The target is a bacterial RelE/ParE family toxin of a type II toxin-antitoxin system: MFAVVFTRQAKEDLRRLDKPIAQRVLNKIRWLAENISNITPQPLTGPWQGVYKLRVGPYRVLYTLQTQEQQITILLIRHRSEVYKT

The starting binder is a nanobody: QVQLVESGGGSVQAGGSLRLSCVASGDTSSIFSMGWFRQAPGKEREGVAALIPVVDITYYADSVKGRFTVSLDNAKNTVYLQMNSLKPEDTALYYCAATKSYAPNWRSAGEYDYWGQGTQVTVSA

The predicted pose of the binder on its target:
């Protein structure tokens, strides 16, 4: 199972979510950590090379992988309408 | 470096209540996941309850749901385990644990990097 680390911004994003939504996000990140070796991560397009997205309802969890360290780094958690503005 | 110190253990008759405290010190702002574990004599250490402080999300083992409650006092860097309706099978050494990462498998002791020394809870018939 990959280790999961949140950046400071990702922690702030998580704190702003309603608690039930935060629970669903954490559950999906758990699923990601358990299954990342068996799936093809979905990359973002354009200038976001090496960044992947995980869909959780209307939200997107943006993350990077450090495969040699077996680590997932959670960068941002945003509504899908906000993902491409940054 | 994070240090954890448990307190509040003791002896109580079945049906009684105890509140355990876990005081965190050191680099406490980096803690992402916390848990309560227990180990009875001759048994494996088991996860009892867990907390993700930033969102105040809690998890409980089925054996303690409805009887035990985790709470957080951020001002004191203290996590509590309120134990009600205690049973003799709750007798164990109780540990507080923490880590700086998300612990997806909250029941697993291997997810946690920092451990207290434990506080004994004894429930007599």
């Amino acid at each position: 199972m990959f280790a999961v680390v949140f950046t400071r911004q990702a922690k702030e994003d998580l704190r702003r979510l309603d608690k039930p939504i935060a629970q669903r996000v954490l559950n999906k990140i758990r699923w990601l950590a358990e299954n990342i070796s068996n799936i093809t991560p979905q990359p973002l397009t354009g200038p976001w090379q090496g960044v992947y997205k995980l869909r959780v309802g209307p939200y997107r969890v943006l993350y990077t992988l450090q495969t040699q360290e077996q680590q997932i780094t959670i960068l941002l958690i945003r509504h899908r309408s906000e993902v491409y503005k940054t | 470096q994070v240090q954890l110190v448990e307190s509040g253990g003791g002896s109580v008759q079945a049906g009684g209540s105890l509140r355990l405290s876990c005081v965190a010190s050191g680099d406490t702002s980096s803690i992402f996941s916390m848990g309560w574990f227990r180990q009875a004599p001759g048994k494996e250490r088991e996860g009892v309850a867990a907390l993700i402080p930033v969102v105040d999300i809690t998890y409980y083992a089925d054996s303690v749901k409805g009887r035990f409650t985790v709470s957080l006092d951020n001002a004191k860097n203290t996590v509590y385990l309120q134990m009600n309706s205690l049973k003799p099978e709750d007798t164990a050494l109780y540990y507080c644990a923490a880590t700086k990462s998300y612990a997806p498998n909250w029941r697993s002791a291997g997810e946690y990097d920092y451990w207290g020394q434990g506080t004994q809870v004894t429930v007599s018939a």

The site spans a target strand around Val4 and Phe6 and a helical surface from Lys11 to Arg30. The binder meets it with Phe32 in CDR1, a stretch of CDR2 from Val54 to Tyr59, and Tyr102 and Pro104 in CDR3. Numbering is sequential along each chain, with no antibody scheme.

All structures and binding effects here are computed predictions, and none has been measured. Each mutant puts swaps into the incumbent, the best binder so far, and is compared with it.

Q: Ile57 rests on target Lys19, Ala22 and Gln23, and Ser101 grazes target Val4 and Val5. Would a mutant with Ile57 to Lys and Ser101 to Asp be preferred?

A: No, the incumbent is predicted to bind far better. The mutant has no reliable pose. Placing a positive charge beside target Lys19 may contribute.

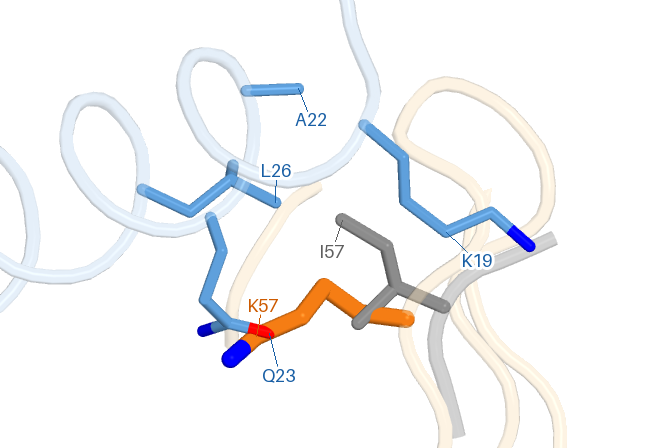
Ile57 to Lys on the earlier pose near target Lys19, Ala22 and Gln23, with the old side chain gray, the new one orange and target residues blue. Here and below, any dashes link polar atoms that lie close in one sampled model; the text follows the consensus of the predictions, so the two can differ.

Q: Phe32 covers target Phe6, Lys11 and Leu14, while Ile52 brushes target Leu26. With Phe32 to Ile and Ile52 to Leu, is binding predicted to drop?

A: Yes, steeply, and no convincing complex forms. Isoleucine may be unable to replace the broad aromatic face, though either swap could be responsible.

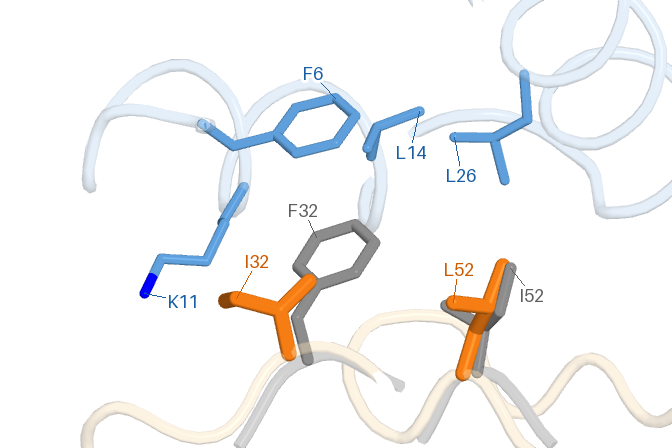
Phe32 to Ile and Ile52 to Leu, with target Phe6, Lys11, Leu14 and Leu26.

Q: Thr28 and Ser29 in CDR1 make no lasting target contact. How does a mutant with Thr28 to Ile and Ser29 to Asp compare?

A: It outperforms the incumbent in predicted affinity and replaces it. Ile28 stays clear, while Asp29 just reaches target Lys11. Charge attraction is plausible, but neither swap is tested alone.

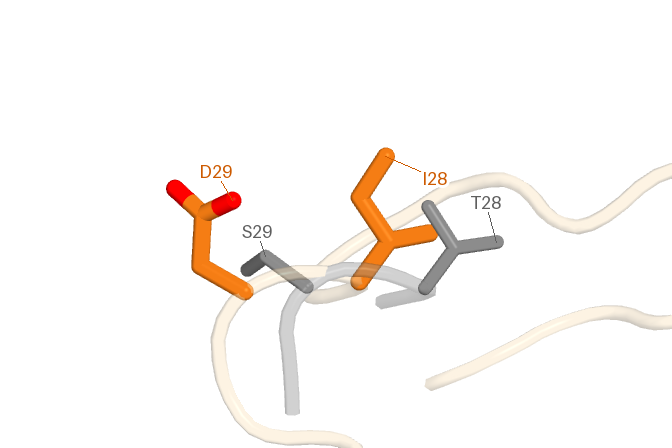
Ser29 to Asp and Thr28 to Ile, with no target residue near enough to draw.

Q: Ile31 has no steady contact, and Val55 sits on target Leu14 and Ala22. Tyr102 lies against target Val4, Phe6, Leu26, Ile29 and Arg30, hydrogen-bonding to the Val4 and Leu26 backbones. Do Ile31 to Asp, Val55 to Lys and Tyr102 to Phe make the binder stickier?

A: No, it is predicted to be much less sticky. The pose shifts, and Phe102 takes over the target patch that Phe32 loses. Lys55 hydrogen-bonds to the backbone of target Arg15 and Leu17, while Asp31 stays clear. Lysine may be too long for valine's place.

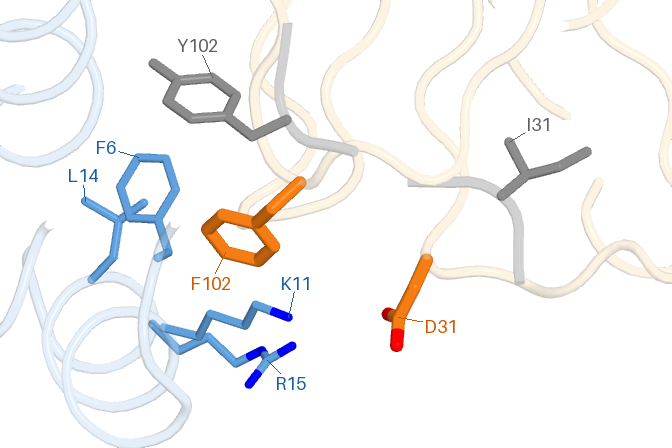
Tyr102 to Phe and Ile31 to Asp, with the old binder laid onto the new pose by target Phe6, Lys11, Leu14 and Arg15.

Q: Ser30 skims target Lys11, Asp56's backbone hydrogen-bonds to target Lys19, and Ser101 grazes the target strand. Would Ser30 to Gly, Asp56 to His and Ser101 to Ala be preferred?

A: No, neither design is predicted to bind better, so the incumbent stays. These contacts all persist. A bond made through the backbone probably depends little on the side chain at 56.

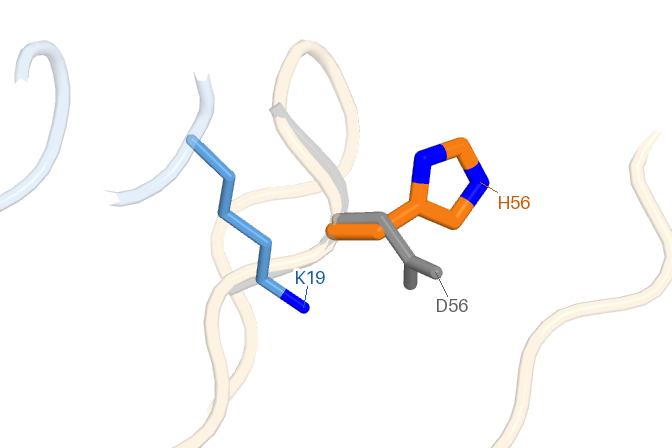
Asp56 to His beside target Lys19.

Q: Phe32, Ile52 and Val55 all touch target leucines, Ile52 only lightly. Assume Phe32 to Gly, Ile52 to Gly and Val55 to Ala. Does predicted binding drop?

A: Yes, sharply, with no dependable pose. Removing so much hydrophobic surface probably hollows out the interface, and glycines may loosen the loops.

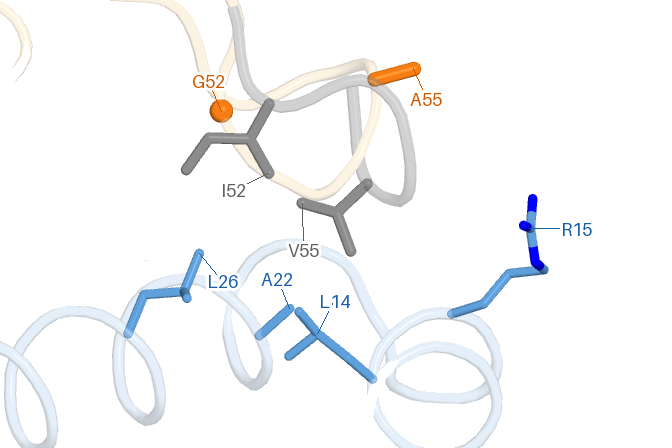
Val55 to Ala and Ile52 to Gly on the earlier pose, near target Leu14, Ala22 and Leu26.

Q: Ser30 lightly touches target Lys11, and Val55 meets target Leu14 and Ala22. How do Ser30 to Asp and Val55 to Met compare with the incumbent?

A: Predicted affinity falls far short. Asp30 still skims Lys11, and Met55 extends its contacts to target Arg15 and Lys19. The longer side chain may crowd the helices, although Asp30 could share the blame.

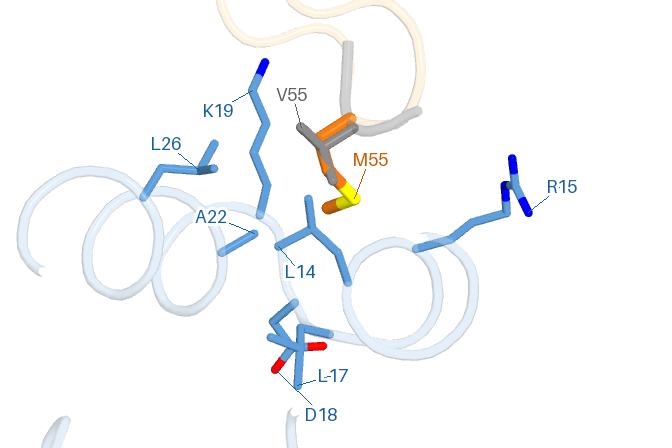
Val55 to Met among target Leu14, Arg15, Lys19 and Ala22.

Q: Ser30 and Ser101 only brush target Lys11 and the strand, respectively, and Ile31 stands clear. Do Ser30 to Arg, Ile31 to Asp and Ser101 to Lys add stickiness?

A: No, predicted binding is far weaker, and the pose is uncertain. Arg30 on the binder might repel target Lys11, or Asp31 might disturb CDR1.

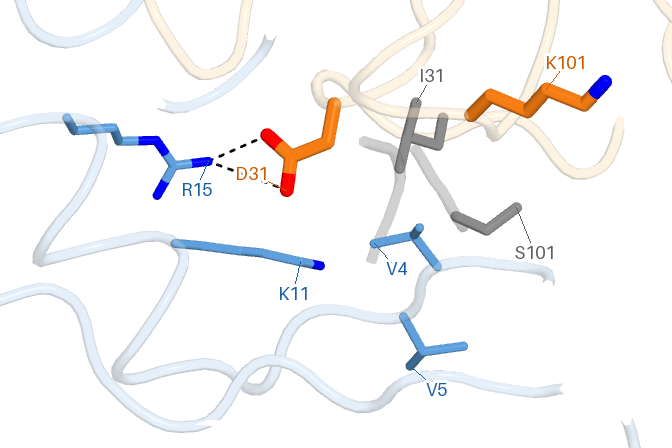
Ile31 to Asp and Ser101 to Lys, with target Val4, Val5, Lys11 and Arg15.

Q: In CDR3, Ser101 grazes target Val4 and Val5, Tyr102 sits between strand and helix, and Glu111 has no steady contact. Would Ser101 to Arg, Tyr102 to Phe and Glu111 to Gln be preferred?

A: Yes, this mutant is predicted to bind better and becomes the incumbent. Arg101 leans on target Val5, and Gln111 brushes target Met1. Phe102 loses the hydrogen bond to target Leu26 but keeps its packing and its backbone pairing with Val4. Extra strand contact or the lost negative charge may help.

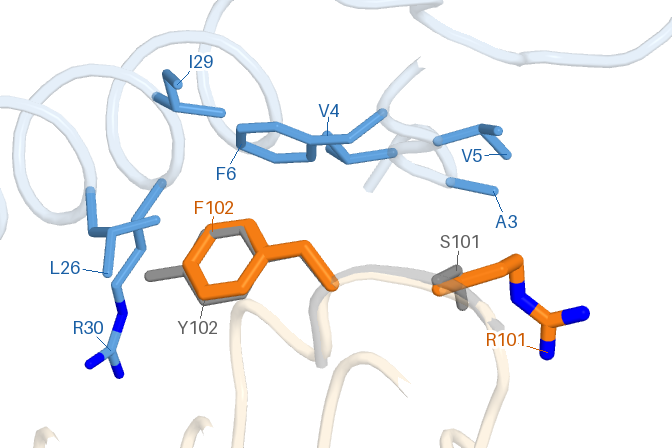
Tyr102 to Phe and Ser101 to Arg, by target Val4, Val5, Phe6 and Leu26.

Q: Asp29's backbone now hydrogen-bonds to target Lys11. Phe32 covers target Phe6, Lys11 and Leu14, and Ile57 covers target Lys19, Ala22 and Gln23. With Asp29 to Pro, Phe32 to Ile and Ile57 to Leu, is binding predicted to drop?

A: Yes, heavily, and no trustworthy pose emerges. Isoleucine at 32 again accompanies a large loss, but proline could also distort the loop.

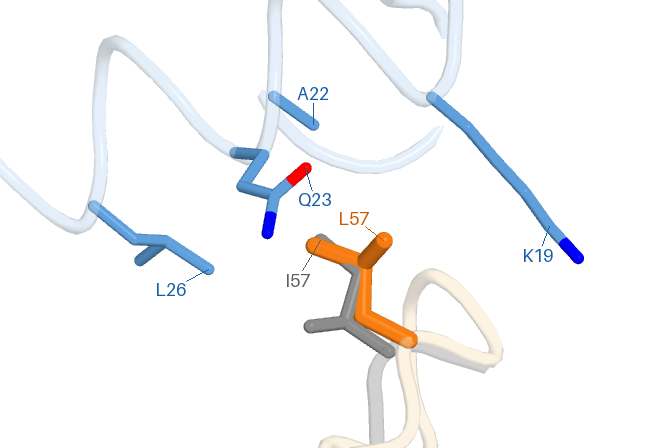
Ile57 to Leu against target Lys19, Ala22 and Gln23.

Q: Asp29 and Phe32 both meet target Lys11, while Gln111 skims target Met1. How does a mutant with Asp29 to Tyr, Phe32 to Trp and Gln111 to Trp compare?

A: It falls well short in predicted affinity and finds no settled pose. Three larger side chains may be more than the interface can hold.

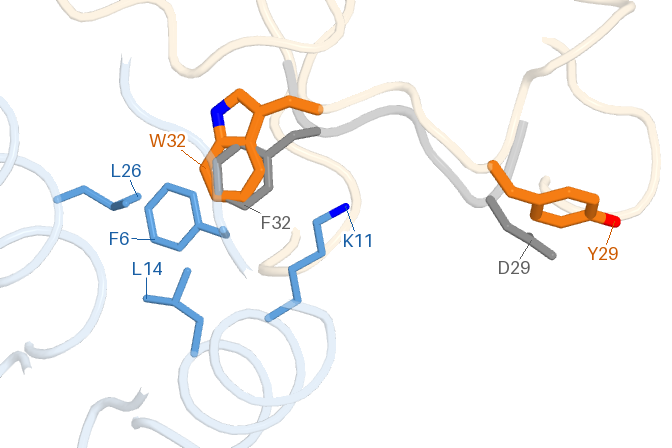
Phe32 to Trp and Asp29 to Tyr, near target Phe6, Lys11 and Leu14.

Q: Val55 nestles against target Leu14 and Ala22. Does Val55 to Leu alone make the binder stickier?

A: No, it is predicted to be far less sticky. Leu55 touches the same residues, but neighboring Ile57 loses target Ala22. One extra carbon and a different branch point may be enough to push CDR2 out of place.

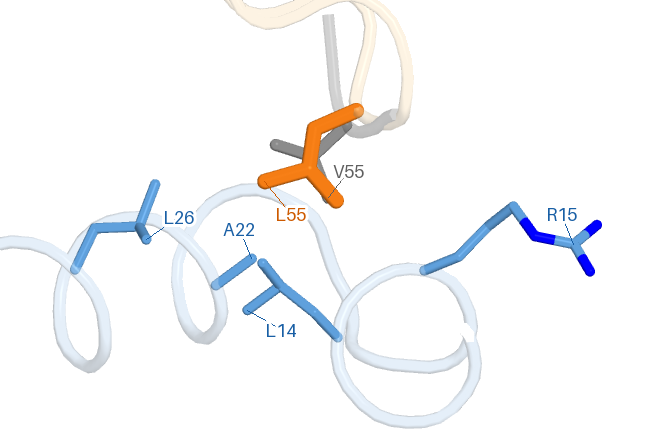
Val55 to Leu beside target Leu14 and Ala22.

Q: Pro104 rests on target Met1, Arg30 and Ala33, with a backbone hydrogen bond to Arg30. Would Pro104 to Val be preferred?

A: Yes, it is predicted to bind better, and it takes over as incumbent. Val104 keeps those contacts and adds target Val4. Its branched side chain probably fills this hydrophobic corner more fully.

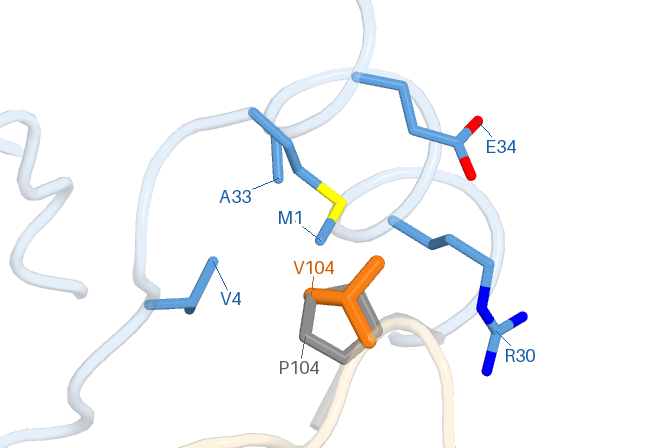
Pro104 to Val among target Met1, Val4, Arg30 and Ala33.

Q: Phe32 and Phe102 both touch target Phe6, and Val104 occupies the corner by target Met1. Assume Phe32 to Tyr, Phe102 to Tyr and Val104 to Phe. Does predicted binding drop?

A: Yes, greatly, leaving no credible pose. Tyr102 has been accommodated before, so the hydroxyl at 32 and the ring at 104 are likelier culprits.

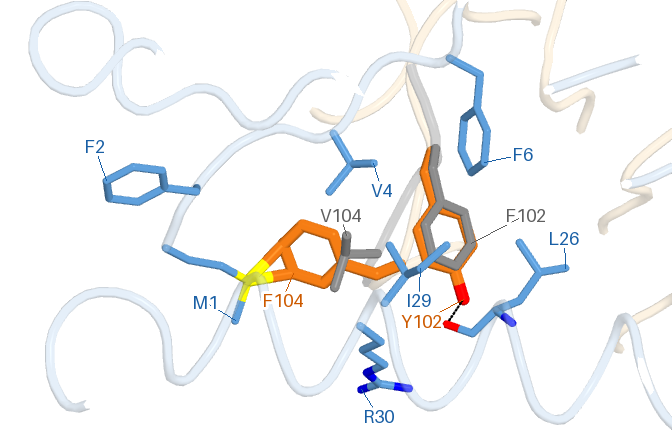
Phe102 to Tyr and Val104 to Phe, with target Met1, Val4, Phe6 and Arg30.

Q: Phe102 pairs with the target Val4 backbone and packs against target Val4, Phe6, Leu26, Ile29 and Arg30. How does Phe102 to Tyr compare by itself?

A: It closely matches the incumbent in predicted affinity and is not kept. The hydrogen bond to Leu26 returns, but the ring's contact with Arg30 and Val104's bond to it disappear. These may cancel out. The tie suggests that the earlier CDR3 gain owes more to Arg101 or Gln111 than to Phe102.

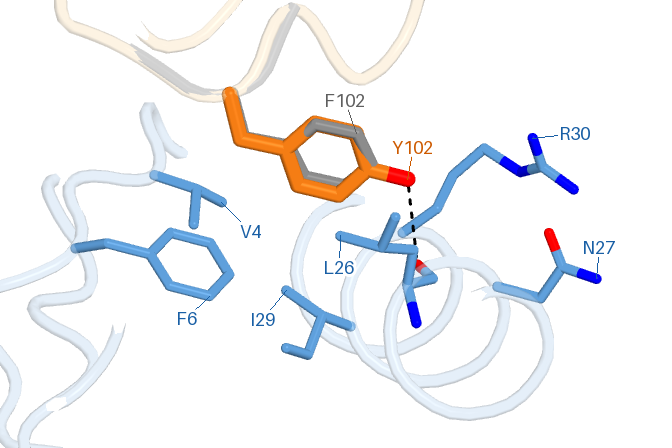
Phe102 to Tyr between target Val4, Phe6, Leu26 and Arg30.

Q: Val55 touches target Leu14 and Ala22. Does Val55 to Tyr add stickiness?

A: No, predicted binding is much weaker. Tyr55 packs more widely and hydrogen-bonds to the backbone of target Leu14, Arg15 and Leu17. However, Asp29 loses its bond to target Lys11, and Ile57 loses Ala22. The bulky ring seems to gain contacts at the expense of the overall fit.

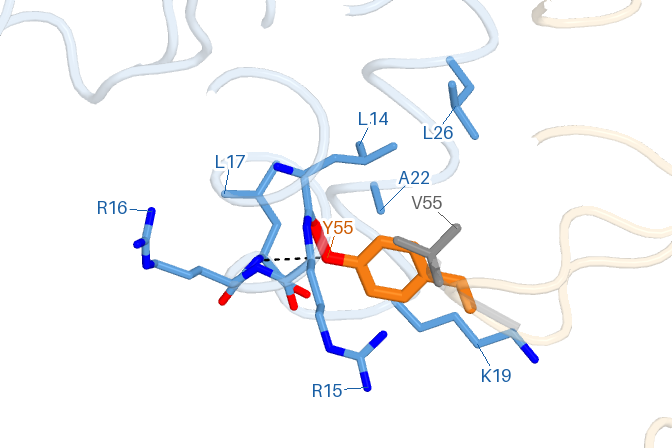
Val55 to Tyr by target Leu14, Arg15, Leu17 and Ala22.

Q: Asp29 bonds to target Lys11, Val54 lies on target Lys11 and Arg15, and Val104 meets target Met1, Val4, Arg30 and Ala33. Would Asp29 to Gln, Val54 to Ala and Val104 to Arg be preferred?

A: No, the incumbent is predicted to bind far better. Gln29 keeps the backbone bond, but Ala54 makes only glancing contact. Arg104 hydrogen-bonds to the target Phe2 backbone and gives up Met1 and Val4. Lost hydrophobic packing is a likely cost.

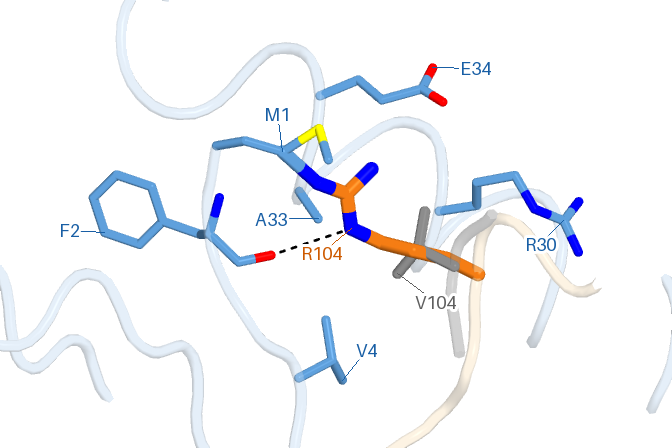
Val104 to Arg near target Met1, Phe2, Val4 and Arg30.

Q: Val55 sits against target Leu14 and Ala22. With Val55 to Thr, is binding predicted to drop?

A: No, it stays about level, and the incumbent remains. Thr55 keeps Leu14, though not Ala22. Threonine shares valine's size and branching, suggesting that shape matters more here than being wholly nonpolar.

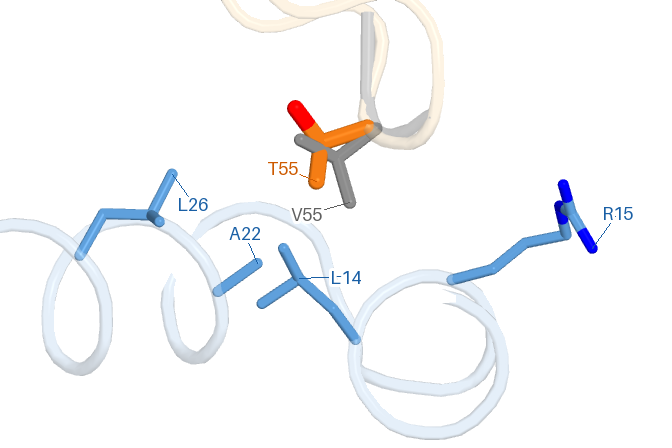
Val55 to Thr next to target Leu14 and Ala22.

Q: Ile52 brushes target Leu26, and Tyr59 now just skims target Leu26 and Arg30. How do Ile52 to Pro and Tyr59 to Phe compare with the incumbent?

A: Predicted affinity falls far short. Pro52 still brushes Leu26, Phe59 reaches only Arg30, and Val55 loses target Ala22. These small changes hardly explain the loss, though proline may reshape CDR2.

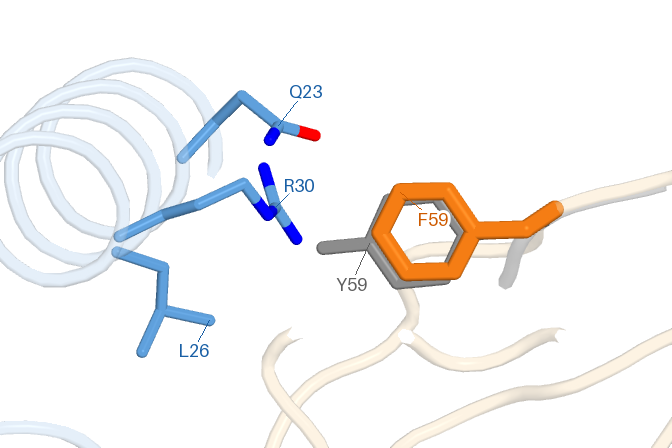
Tyr59 to Phe near target Gln23, Leu26 and Arg30.

The best design overall carries Thr28 to Ile, Ser29 to Asp, Ser101 to Arg, Tyr102 to Phe, Pro104 to Val and Glu111 to Gln. Its modelled interface is confident, and it is predicted to bind far better than the start.

Its sequence is: QVQLVESGGGSVQAGGSLRLSCVASGDIDSIFSMGWFRQAPGKEREGVAALIPVVDITYYADSVKGRFTVSLDNAKNTVYLQMNSLKPEDTALYYCAATKRFAVNWRSAGQYDYWGQGTQVTVSA

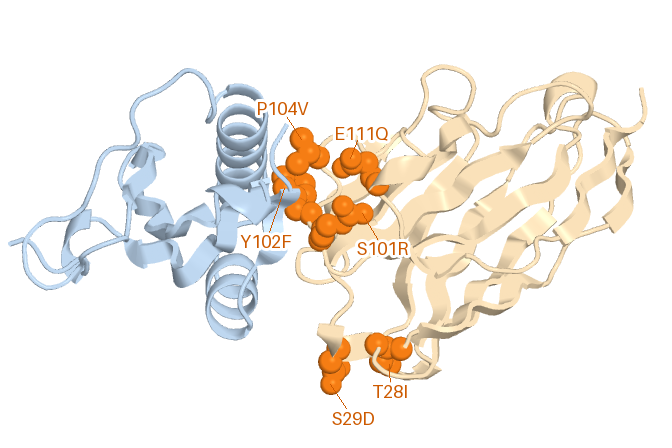
The final complex, with the target pale blue, the binder pale orange and side chains that differ from the start as orange spheres.

The predictions favor a binder with aromatic rings on two target patches. Phe or Tyr at 102 packs between the strand and Leu26, Ile29 and Arg30 while pairing with the Val4 backbone. Phe32 covers Phe6, Lys11 and Leu14, and every mutant replacing it fares badly, though always with other swaps present.

Around these rings, the predictions favor compact, branched side chains: Val104 by target Met1 and Val4, Val or Thr at 55 against target Leu14, and the retained Val54 and Ile57 along the helices. Binder positions 29 and 56 hydrogen-bond through their backbones, and Asp29 may also suit the positive charge of target Lys11.

The clearest thing to avoid is a larger side chain at 55, even one that adds contacts. Bulk at 104 and replacements for Ile52 also look unfavorable, although that evidence comes only from combined swaps.